User: The target is a type II toxin-antitoxin system RelE/ParE family toxin from an unclassified Bifidobacterium.

Target sequence: MKAKNRSGSYKVEILPSALRDVEQIVTYIAKSLENRSAALRYADNFYTTFEDLAQLPYSRPLYGAPGTLIHEYRRESVGNYEIFYWIEEAPRQVTVARVIYARRDISKQLK

Starting nanobody, numbered sequentially along the chain: QVQLVESGGGLVQPGRSLRLSCAASGYLFGLIQIAWYRQAPGKQRELVASILLPALTNYADSVKGRFTISRDNGKNTVYLQMNSLKPEDTAVYYCNVPRSNYWGQGTQVTVSS

Predicted starting complex, target first:
């Protein structure tokens, strides 16, 4: 099946879990690594990436085997971190569920 | 579009406190930096404080130790707690989203005996 042009004007919802993930990442960089400038750049990059998802959410690769998760997750990278989201076409909504350090055990962080 | 509405200004005596509120509308509020600026008559607008996260705040030297910026993402609101107010704190206070250059209308703070 050929993909339709499904770009532009999606609503982006950030779940509380994803907001906590970003806060923890940015705080870790700012406080534990003592690098406020990198922390601010990561926060800006996360925000920009979420805005980009509002425009081209289908352009990112799927994550996981079909039917193994409740949602059809897609993934996007920001540095060493992965953003996991899914798309609901009818309401034209992108839901960001988690932002995870690129670890081998990502499956335990998604449902 | 983000819209910003400031409130909480007023006339107070030196040494007293005020809390300013900046109510924001729009999505992604929890991920955007919010700043308070002030402008006294005849002067340029100056940064007072900014916040992205509780771990990522910034303050002008003139207000450190007296002013505290905080945010409540459940209410889409940023606060500026201003303690030990001085006449030189007299200004119109504006909240701002630096990333997109959105500004509120401002709230007047006057510190006078």
């Amino acid at each position: 099946m050929k993909a339709k042009n499904r770009s532009g004007s999606y609503k982006v919802e950030i779940l509380p879990s994803a907001l906590r993930d970003v806060e923890q990442i940015v705080t870790y960089i700012a406080k534990s690594l003592e690098n406020r400038s990198a922390a601010l750049r990561y926060a800006d990059n996360f925000y920009t990436t979420f805005e980009d998802l509002a425009q081209l959410p289908y352009s990112r690769p799927l994550y996981g085997a079909p039917g193994t998760l409740i949602h059809e997750y897609r993934r996007e990278s920001v540095g060493n971190y992965e953003i996991f989201y899914w798309i609901e076409e009818a309401p034209r909504q992108v839901t960001v569920a988690r932002v995870i350090y690129a670890r081998r055990d990502i499956s335990k962080q998604l449902k | 579009q983000v819209q910003l509405v400031e409130s909480g200004g007023g006339l107070v005596q030196p040494g007293r406190s005020l809390r300013l509120s900046c109510a924001a509308s729009g999505y992604l509020f929890g991920l955007i930096q919010i700043a308070w600026y002030r402008q006294a008559p005849g002067k340029q607008r100056e940064l007072v404080a900014s916040i992205l996260l509780p771990a990522l705040t910034n303050y002008a030297d003139s207000v450190k130790g007296r002013f505290t910026i905080s945010r409540d993402n459940g209410k889409n609101t940023v606060y500026l707690q201003m303690n030990s107010l001085k006449p030189e704190d007299t200004a119109v206070y504006y909240c701002n989203v630096p990333r997109s250059n959105y500004w509120g209308q401002g709230t007047q703070v006057t510190v006078s005996s």

Expert: All structures here are modelled, so every effect on binding is a prediction rather than a measurement.

User: What does L28I do in the nanobody's CDR1?

Expert: The design ranks about the same, so the starting sequence remains the incumbent. The binder's L28 rests against the target's I14, Y47 and F50. Isoleucine keeps the aromatic partners but loses I14, while the binder's R99 gains a hydrogen bond to the backbone of target D44. Either aliphatic side chain seems to suit this hydrophobic patch.

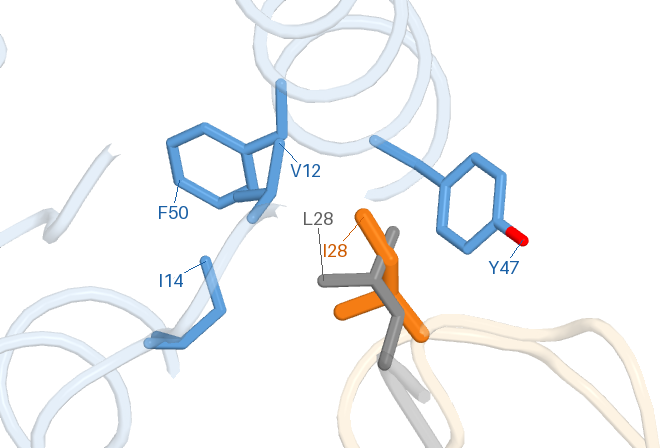
L28I beside target V12, I14, Y47 and F50, with the old side chain gray, the new one orange and target residues blue. Throughout, dashed lines are the polar contacts of just the one model drawn; the text goes by what most predictions agree on, which may be fewer bonds.

User: What about L28I together with P54S and N58D in CDR2?

Expert: This design ranks better, and all three substitutions carry forward. D58 turns a glancing contact with target R36 into a salt bridge, and S54 grazes target E23 where proline had no steady partner. I28 again gives up target I14, while binder L31 and L52 reach target Y47 and A43, respectively. Since L28I alone is neutral, the CDR2 pair probably supplies the gain, perhaps through the new charge pairing.

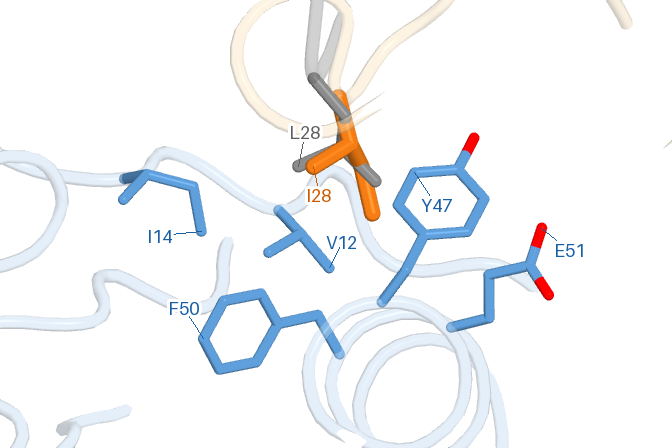
L28I with target V12, I14, Y47, F50 and E51.

User: How do Y27R, L53N, S54L and D58T fare on that incumbent?

Expert: They come out behind in the prediction. Binder L53 lies against E23 and V26 on a target helix, which the polar asparagine only skims. T58 reduces the salt bridge with target R36 to a hydrogen bond, and L54 finds no lasting partner. R27 replaces tyrosine's packing against target E51 with a salt bridge, but binder R99 loses its own bridge there, so the arginines may be competing.

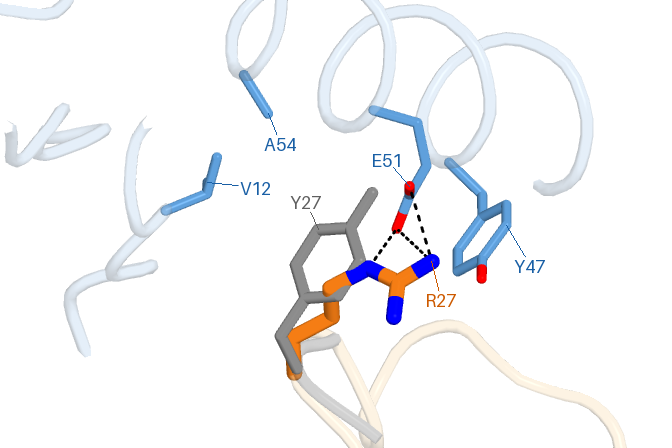
Y27R with target V12, Y47, E51 and A54.

User: And Y27R, G30H, L53E and L56S?

Expert: Predicted affinity falls sharply. The nanobody cannot be placed reliably, so its new contacts are unknown. In the incumbent, L53 and L56 together cover the target's E23, V26, A30 and K31. Polar replacements plausibly strip away that hydrophobic cover, and E53 could repel target E23, though no substitution is isolated here.

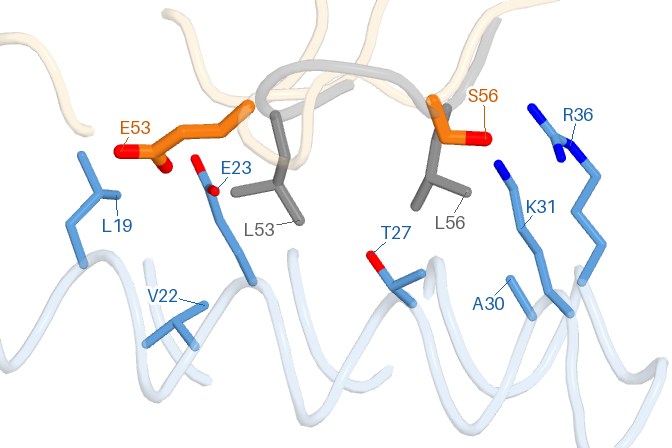
L53E and L56S laid onto the incumbent's pose, with target L19, V22, E23, T27, A30, K31 and R36.

User: What happens with T57W, D58N and, in CDR3, R99K?

Expert: The design ranks worse. Binder R99 forms salt bridges with target D44 and E51, lies against Y47 and hydrogen-bonds to T48. Lysine keeps only the D44 bridge, suggesting that charge alone cannot replace arginine's broad guanidinium group. N58 also forfeits the bridge to target R36. W57 preserves threonine's hydrogen bond to R36, which comes from the binder's backbone.

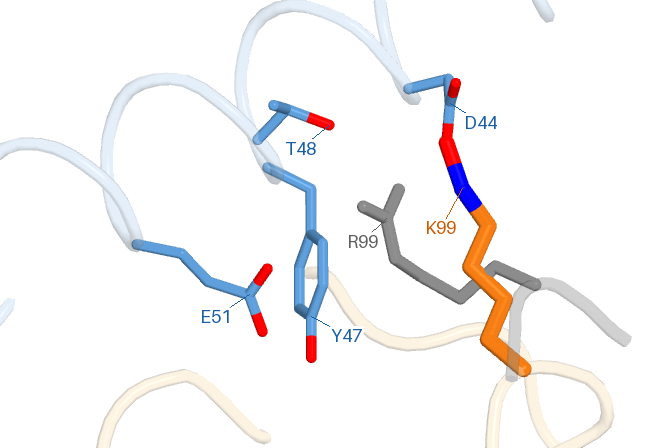
R99K with target D44, Y47, T48 and E51.

User: Suppose the substitutions are Y27K, A55Q, L56M and R99T.

Expert: That design comes out far behind in the prediction, with no dependable model of the complex. Threonine is short and uncharged, so it is unlikely to span target D44 and E51 as R99 does. The binder's Y27 and L56 also held packing contacts, whereas A55 only brushed target K31, so the loss may have several sources.

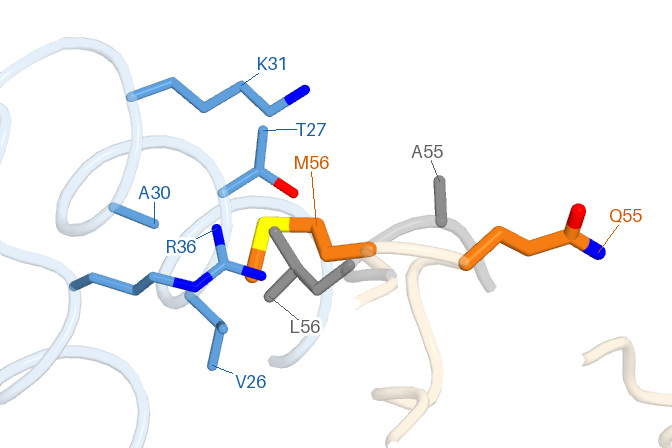
L56M and A55Q with target V26, T27, A30, K31 and R36.

User: What does G30S do by itself?

Expert: Predicted affinity rises, and S30 joins the incumbent. Glycine at this CDR1 position hardly reaches target L19, whereas serine settles against it. Binder L53 also gains target V22, although binder L31 loses that contact and T57 loses its backbone hydrogen bond to target R36. A small side chain seems to fill space that glycine leaves empty.

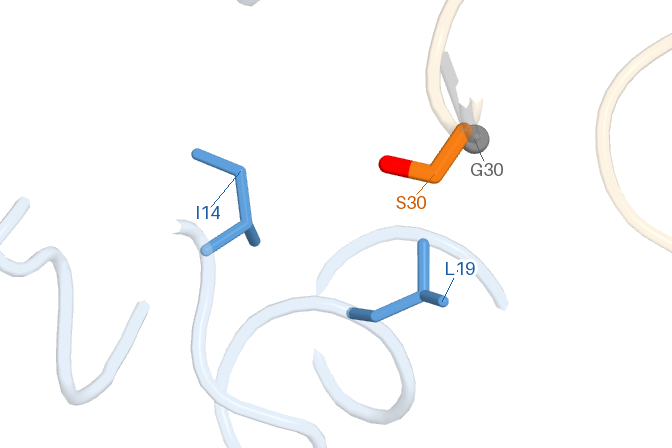
G30S with target I14 and L19.

User: How about S30R, S54A and L56M?

Expert: This combination ranks worse. R30 still lies against target L19, but alanine lacks the hydroxyl with which the incumbent's S54 now hydrogen-bonds to target E23. M56 keeps target V26 while trading A30 and K31 for R36 and L40. The missing bond or the altered packing could matter, as could the extra bulk at position 30.

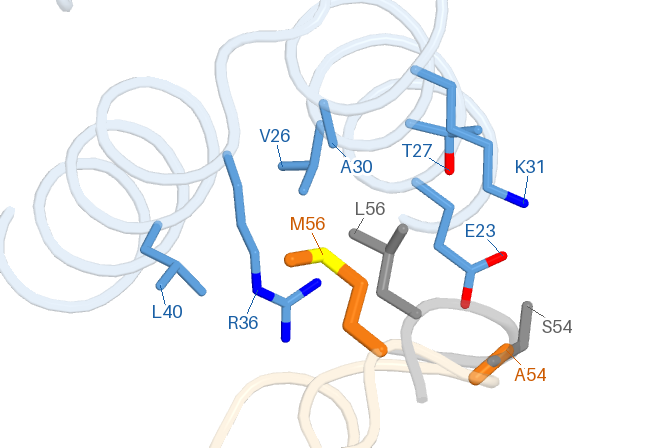
L56M and S54A with target E23, V26, T27, A30, K31, R36 and L40.

User: And S30R with I32L and S54V?

Expert: Predicted affinity falls steeply. Binder R30 and L32 retain the contacts with target L19 and Y47, respectively, while V54 loses the hydrogen bond to target E23. Binder I28 loses its backbone hydrogen bond to target Y47, and target V12 meets binder Y27 instead of I28. These modest shifts do not readily explain so large a drop.

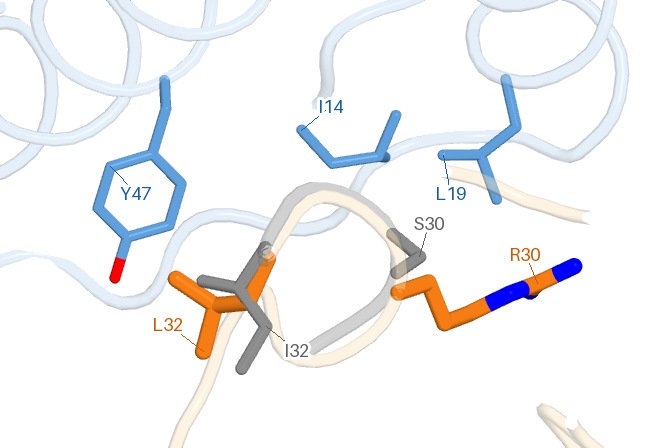
S30R and I32L with target I14, L19 and Y47.

User: What comes of I28F, L56I and R99N?

Expert: The design ranks far worse. N99 holds none of arginine's contacts with target D44, Y47, T48 and E51, which is the likeliest cause. F28 keeps isoleucine's hydrophobic neighbours and adds target E51, but loses the backbone hydrogen bond to Y47. I56 stays on the same target helix, exchanging K31 for T27.

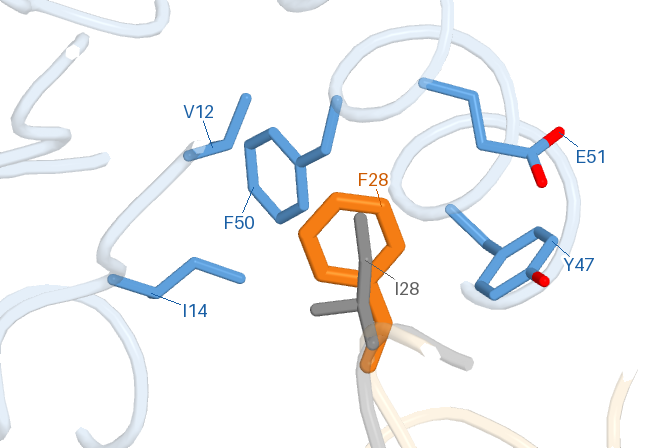
I28F with target V12, I14, Y47, F50 and E51.

User: What about I28L, S30A, I32L and S54K?

Expert: Predicted affinity is essentially unchanged, and the incumbent stays. A30 meets target L19 as serine does, and L32 keeps target Y47. L28 loses target V12, F50 and the backbone bond to Y47, but binder Y27 picks up V12 and a backbone bond to Y47, perhaps compensating. K54 gives up the hydrogen bond to target E23, which suggests that this bond is dispensable, at least here.

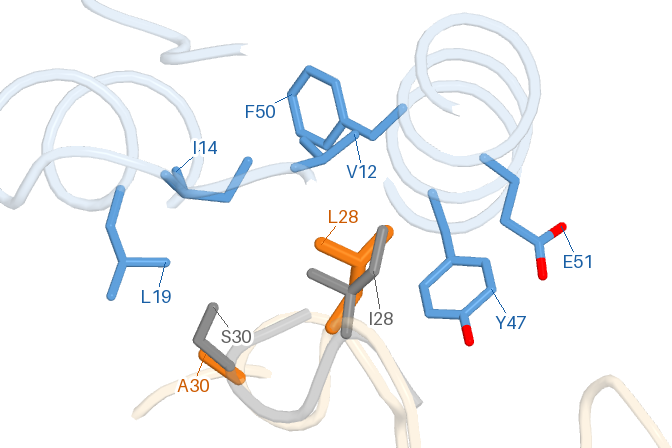
I28L and S30A with target V12, I14, L19, Y47, F50 and E51.

User: How does a design with L53N, D58E and R99W compare?

Expert: It lands far behind in the prediction. W99 still leans on target Y47 but loses arginine's salt bridges and hydrogen bonds. N53 only skims the helix where leucine covered target V22, E23 and V26, and E58, despite keeping its charge, no longer bridges to target R36. Binder S30 also leaves target L19, so the cost is probably spread across the loops.

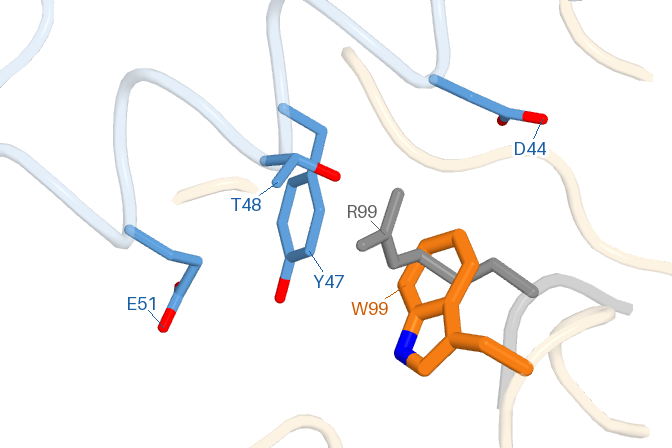
R99W with target D44, Y47, T48 and E51.

User: What do I32L, Q33Y, A55S and S100D do?

Expert: The design comes out ahead in the prediction and becomes the incumbent, with all four substitutions. Y33 rests against target L40, which glutamine only grazed, and binder L52 now reaches L40 too. S55 hydrogen-bonds to target E23 where alanine had no stable contact. L32 keeps target Y47, and neither residue at binder position 100 steadily engages the target. Better cover of L40 and the new hydrogen bond are plausible contributors, though neither is tested alone.

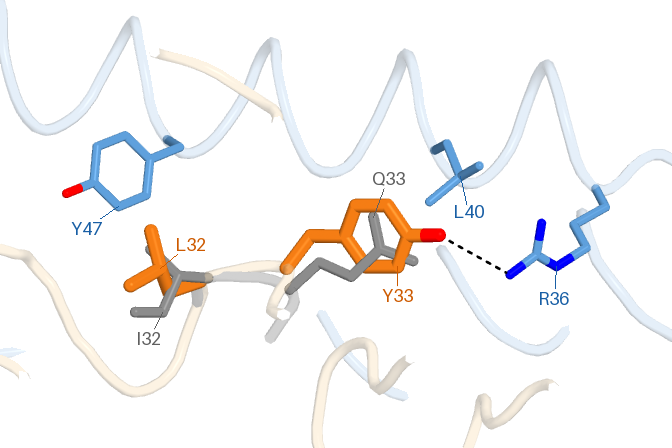
Q33Y and I32L with target R36, L40 and Y47.

User: And L31W alone?

Expert: It ranks far worse. Binder L31 nestles among target I14, V22, Y47 and F50, whereas tryptophan makes no lasting contact. The nanobody shifts position, and its I28 loses target Y47 and F50. The indole ring is probably too large for this hydrophobic pocket.

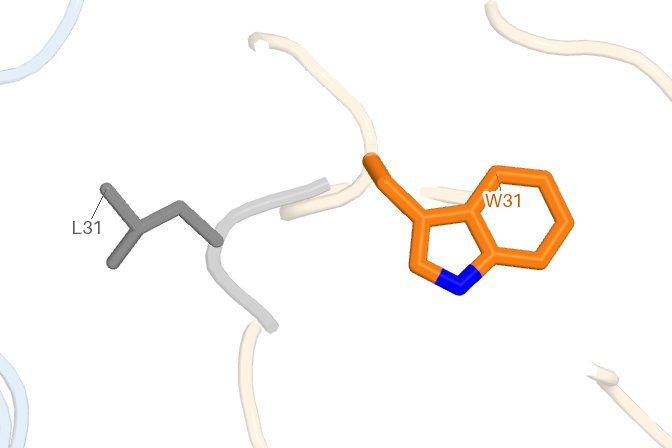
L31W, with the old binder laid onto the new pose.

User: What about R99Y alone?

Expert: Predicted affinity falls a long way. Tyrosine keeps neither the salt bridges to target D44 and E51 nor the contacts with Y47 and T48, and binder I28 loses its backbone bond to Y47. Binder Y27 gains target V12 and A54, evidently too little to compensate. This single substitution gives direct support to the idea that the acidic patch favors arginine.

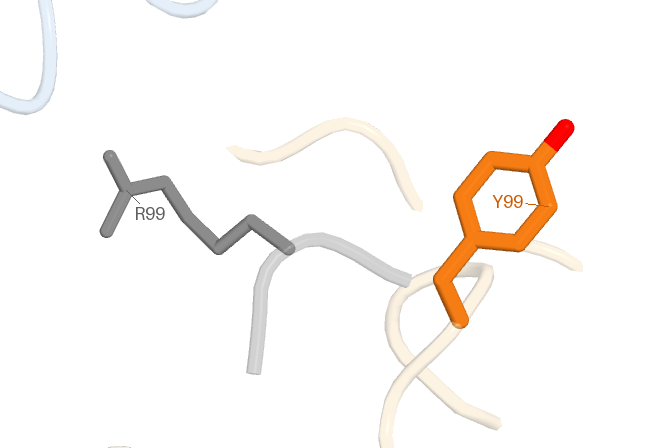
R99Y, with the old binder laid onto the new pose.

User: How do I28L, L32V and L56R fare?

Expert: They come out far behind in the prediction. L28 and V32 preserve their predecessors' contacts, including those with target Y47. R56, however, only brushes target V26, T27, A30 and K31, a stretch where leucine sat snugly. A long, positive side chain may fit poorly on this largely nonpolar surface beside a lysine. Binder D58 regains a salt bridge to target R36, which had loosened in the incumbent, without rescuing the design.

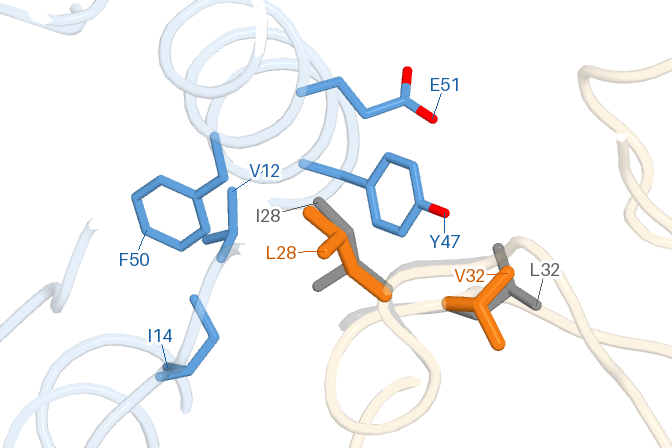
I28L and L32V with target V12, I14, Y47, F50 and E51.

User: What happens with S30A, L31I, L52R and L53Y?

Expert: The design ranks far worse, and its placement is too uncertain to read contacts from. In the incumbent, L31 fills the pocket by target F50, L52 lies against target L40 and A43, and L53 covers target V22, E23 and V26. Changing their branching, charge and size at once may spoil the hydrophobic fit.

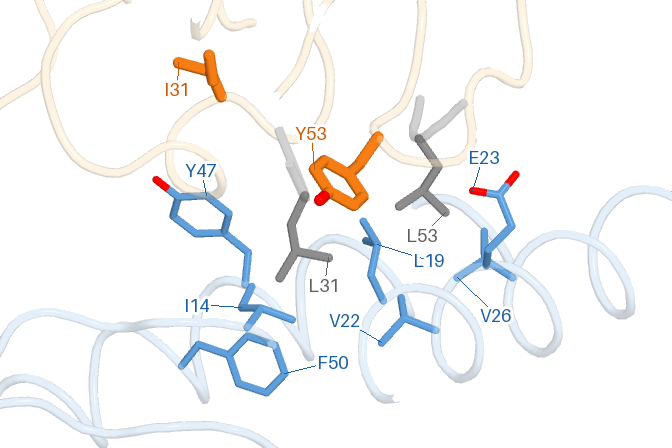
L53Y and L31I laid onto the incumbent's pose, with target I14, L19, V22, E23, V26, Y47 and F50.

User: And L52D, D58E and R99Y?

Expert: Predicted affinity falls heavily, and no trustworthy arrangement of the complex emerges. R99Y is very costly alone and could account for this. D52 would also put a charge where leucine meets the nonpolar target L40 and A43. Binder D58 only grazes target R36 in the incumbent, and the effect of lengthening it is unclear.

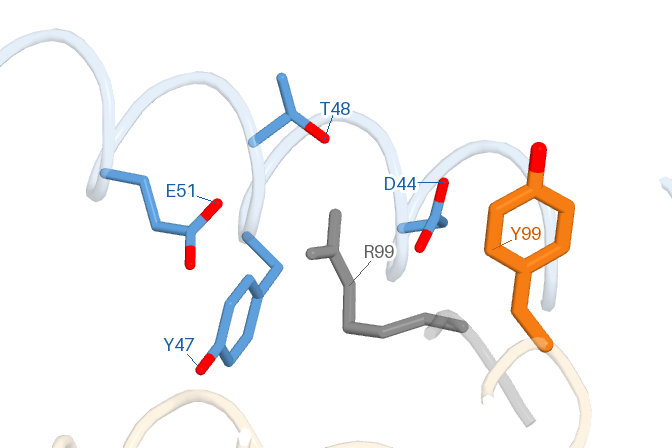
R99Y laid onto the incumbent's pose, with target D44, Y47, T48 and E51.

User: What about I28F, L32M, L53N and L56E?

Expert: This design ranks far worse. F28 adds target V12 and I14 but loses the backbone bond to Y47. M32 keeps target Y47, while binder L31 loses both I14 and Y47, possibly crowded by its new neighbours. In CDR2, N53 makes only faint contacts, and E56 keeps target A30 and K31 but leaves V26. Hydrophobic packing appears to suffer in both loops.

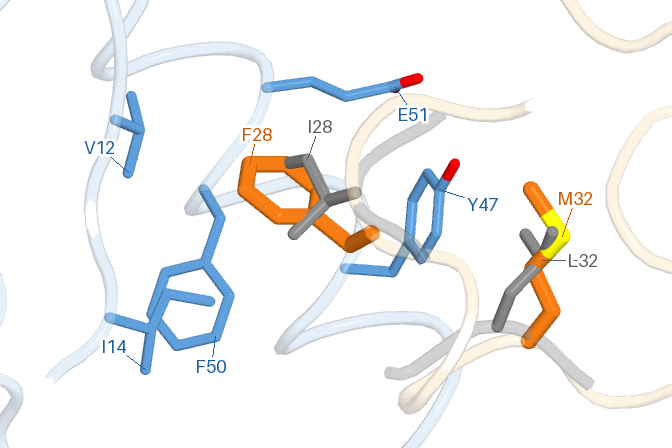
I28F and L32M with target V12, I14, Y47, F50 and E51.

User: Which design is best overall?

Expert: The incumbent carrying L28I, G30S, I32L, Q33Y, P54S, A55S, N58D and S100D ranks far better than the starting nanobody, and its interface is predicted with confidence.

Its sequence is: QVQLVESGGGLVQPGRSLRLSCAASGYIFSLLYIAWYRQAPGKQRELVASILLSSLTDYADSVKGRFTISRDNGKNTVYLQMNSLKPEDTAVYYCNVPRDNYWGQGTQVTVSS

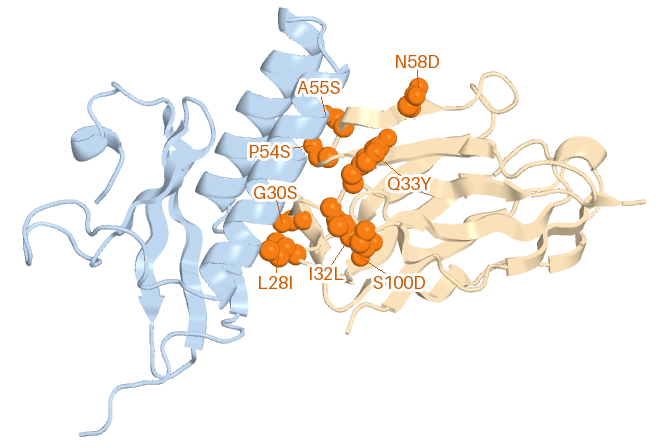
The whole final complex, with the target pale blue, the binder pale orange and side chains that differ from the start as orange spheres.

User: What does this target want from a binder?

Expert: The predictions favor medium-sized aliphatic side chains across a mostly helical site. In CDR1, I28, L31 and L32 surround target Y47, with L31 also reaching I14, V22 and F50. In CDR2, L52 covers target L40 and A43, while L53 and L56 follow the target helix from V22 to K31. In CDR3, they favor arginine at position 99, bridging target D44 and E51 while contacting Y47 and T48.

Around that core, serine at binder position 30 improves on glycine beside target L19. Y33 against target L40 and S54 and S55 near target E23 belong to favored combinations, as does D58, although its salt bridge to target R36 does not persist.

The predictions argue against tryptophan at binder position 31 and against replacing R99. They also disfavor polar or charged residues at 52, 53 and 56 and bulky ones at 30, though that evidence comes only from designs with several substitutions.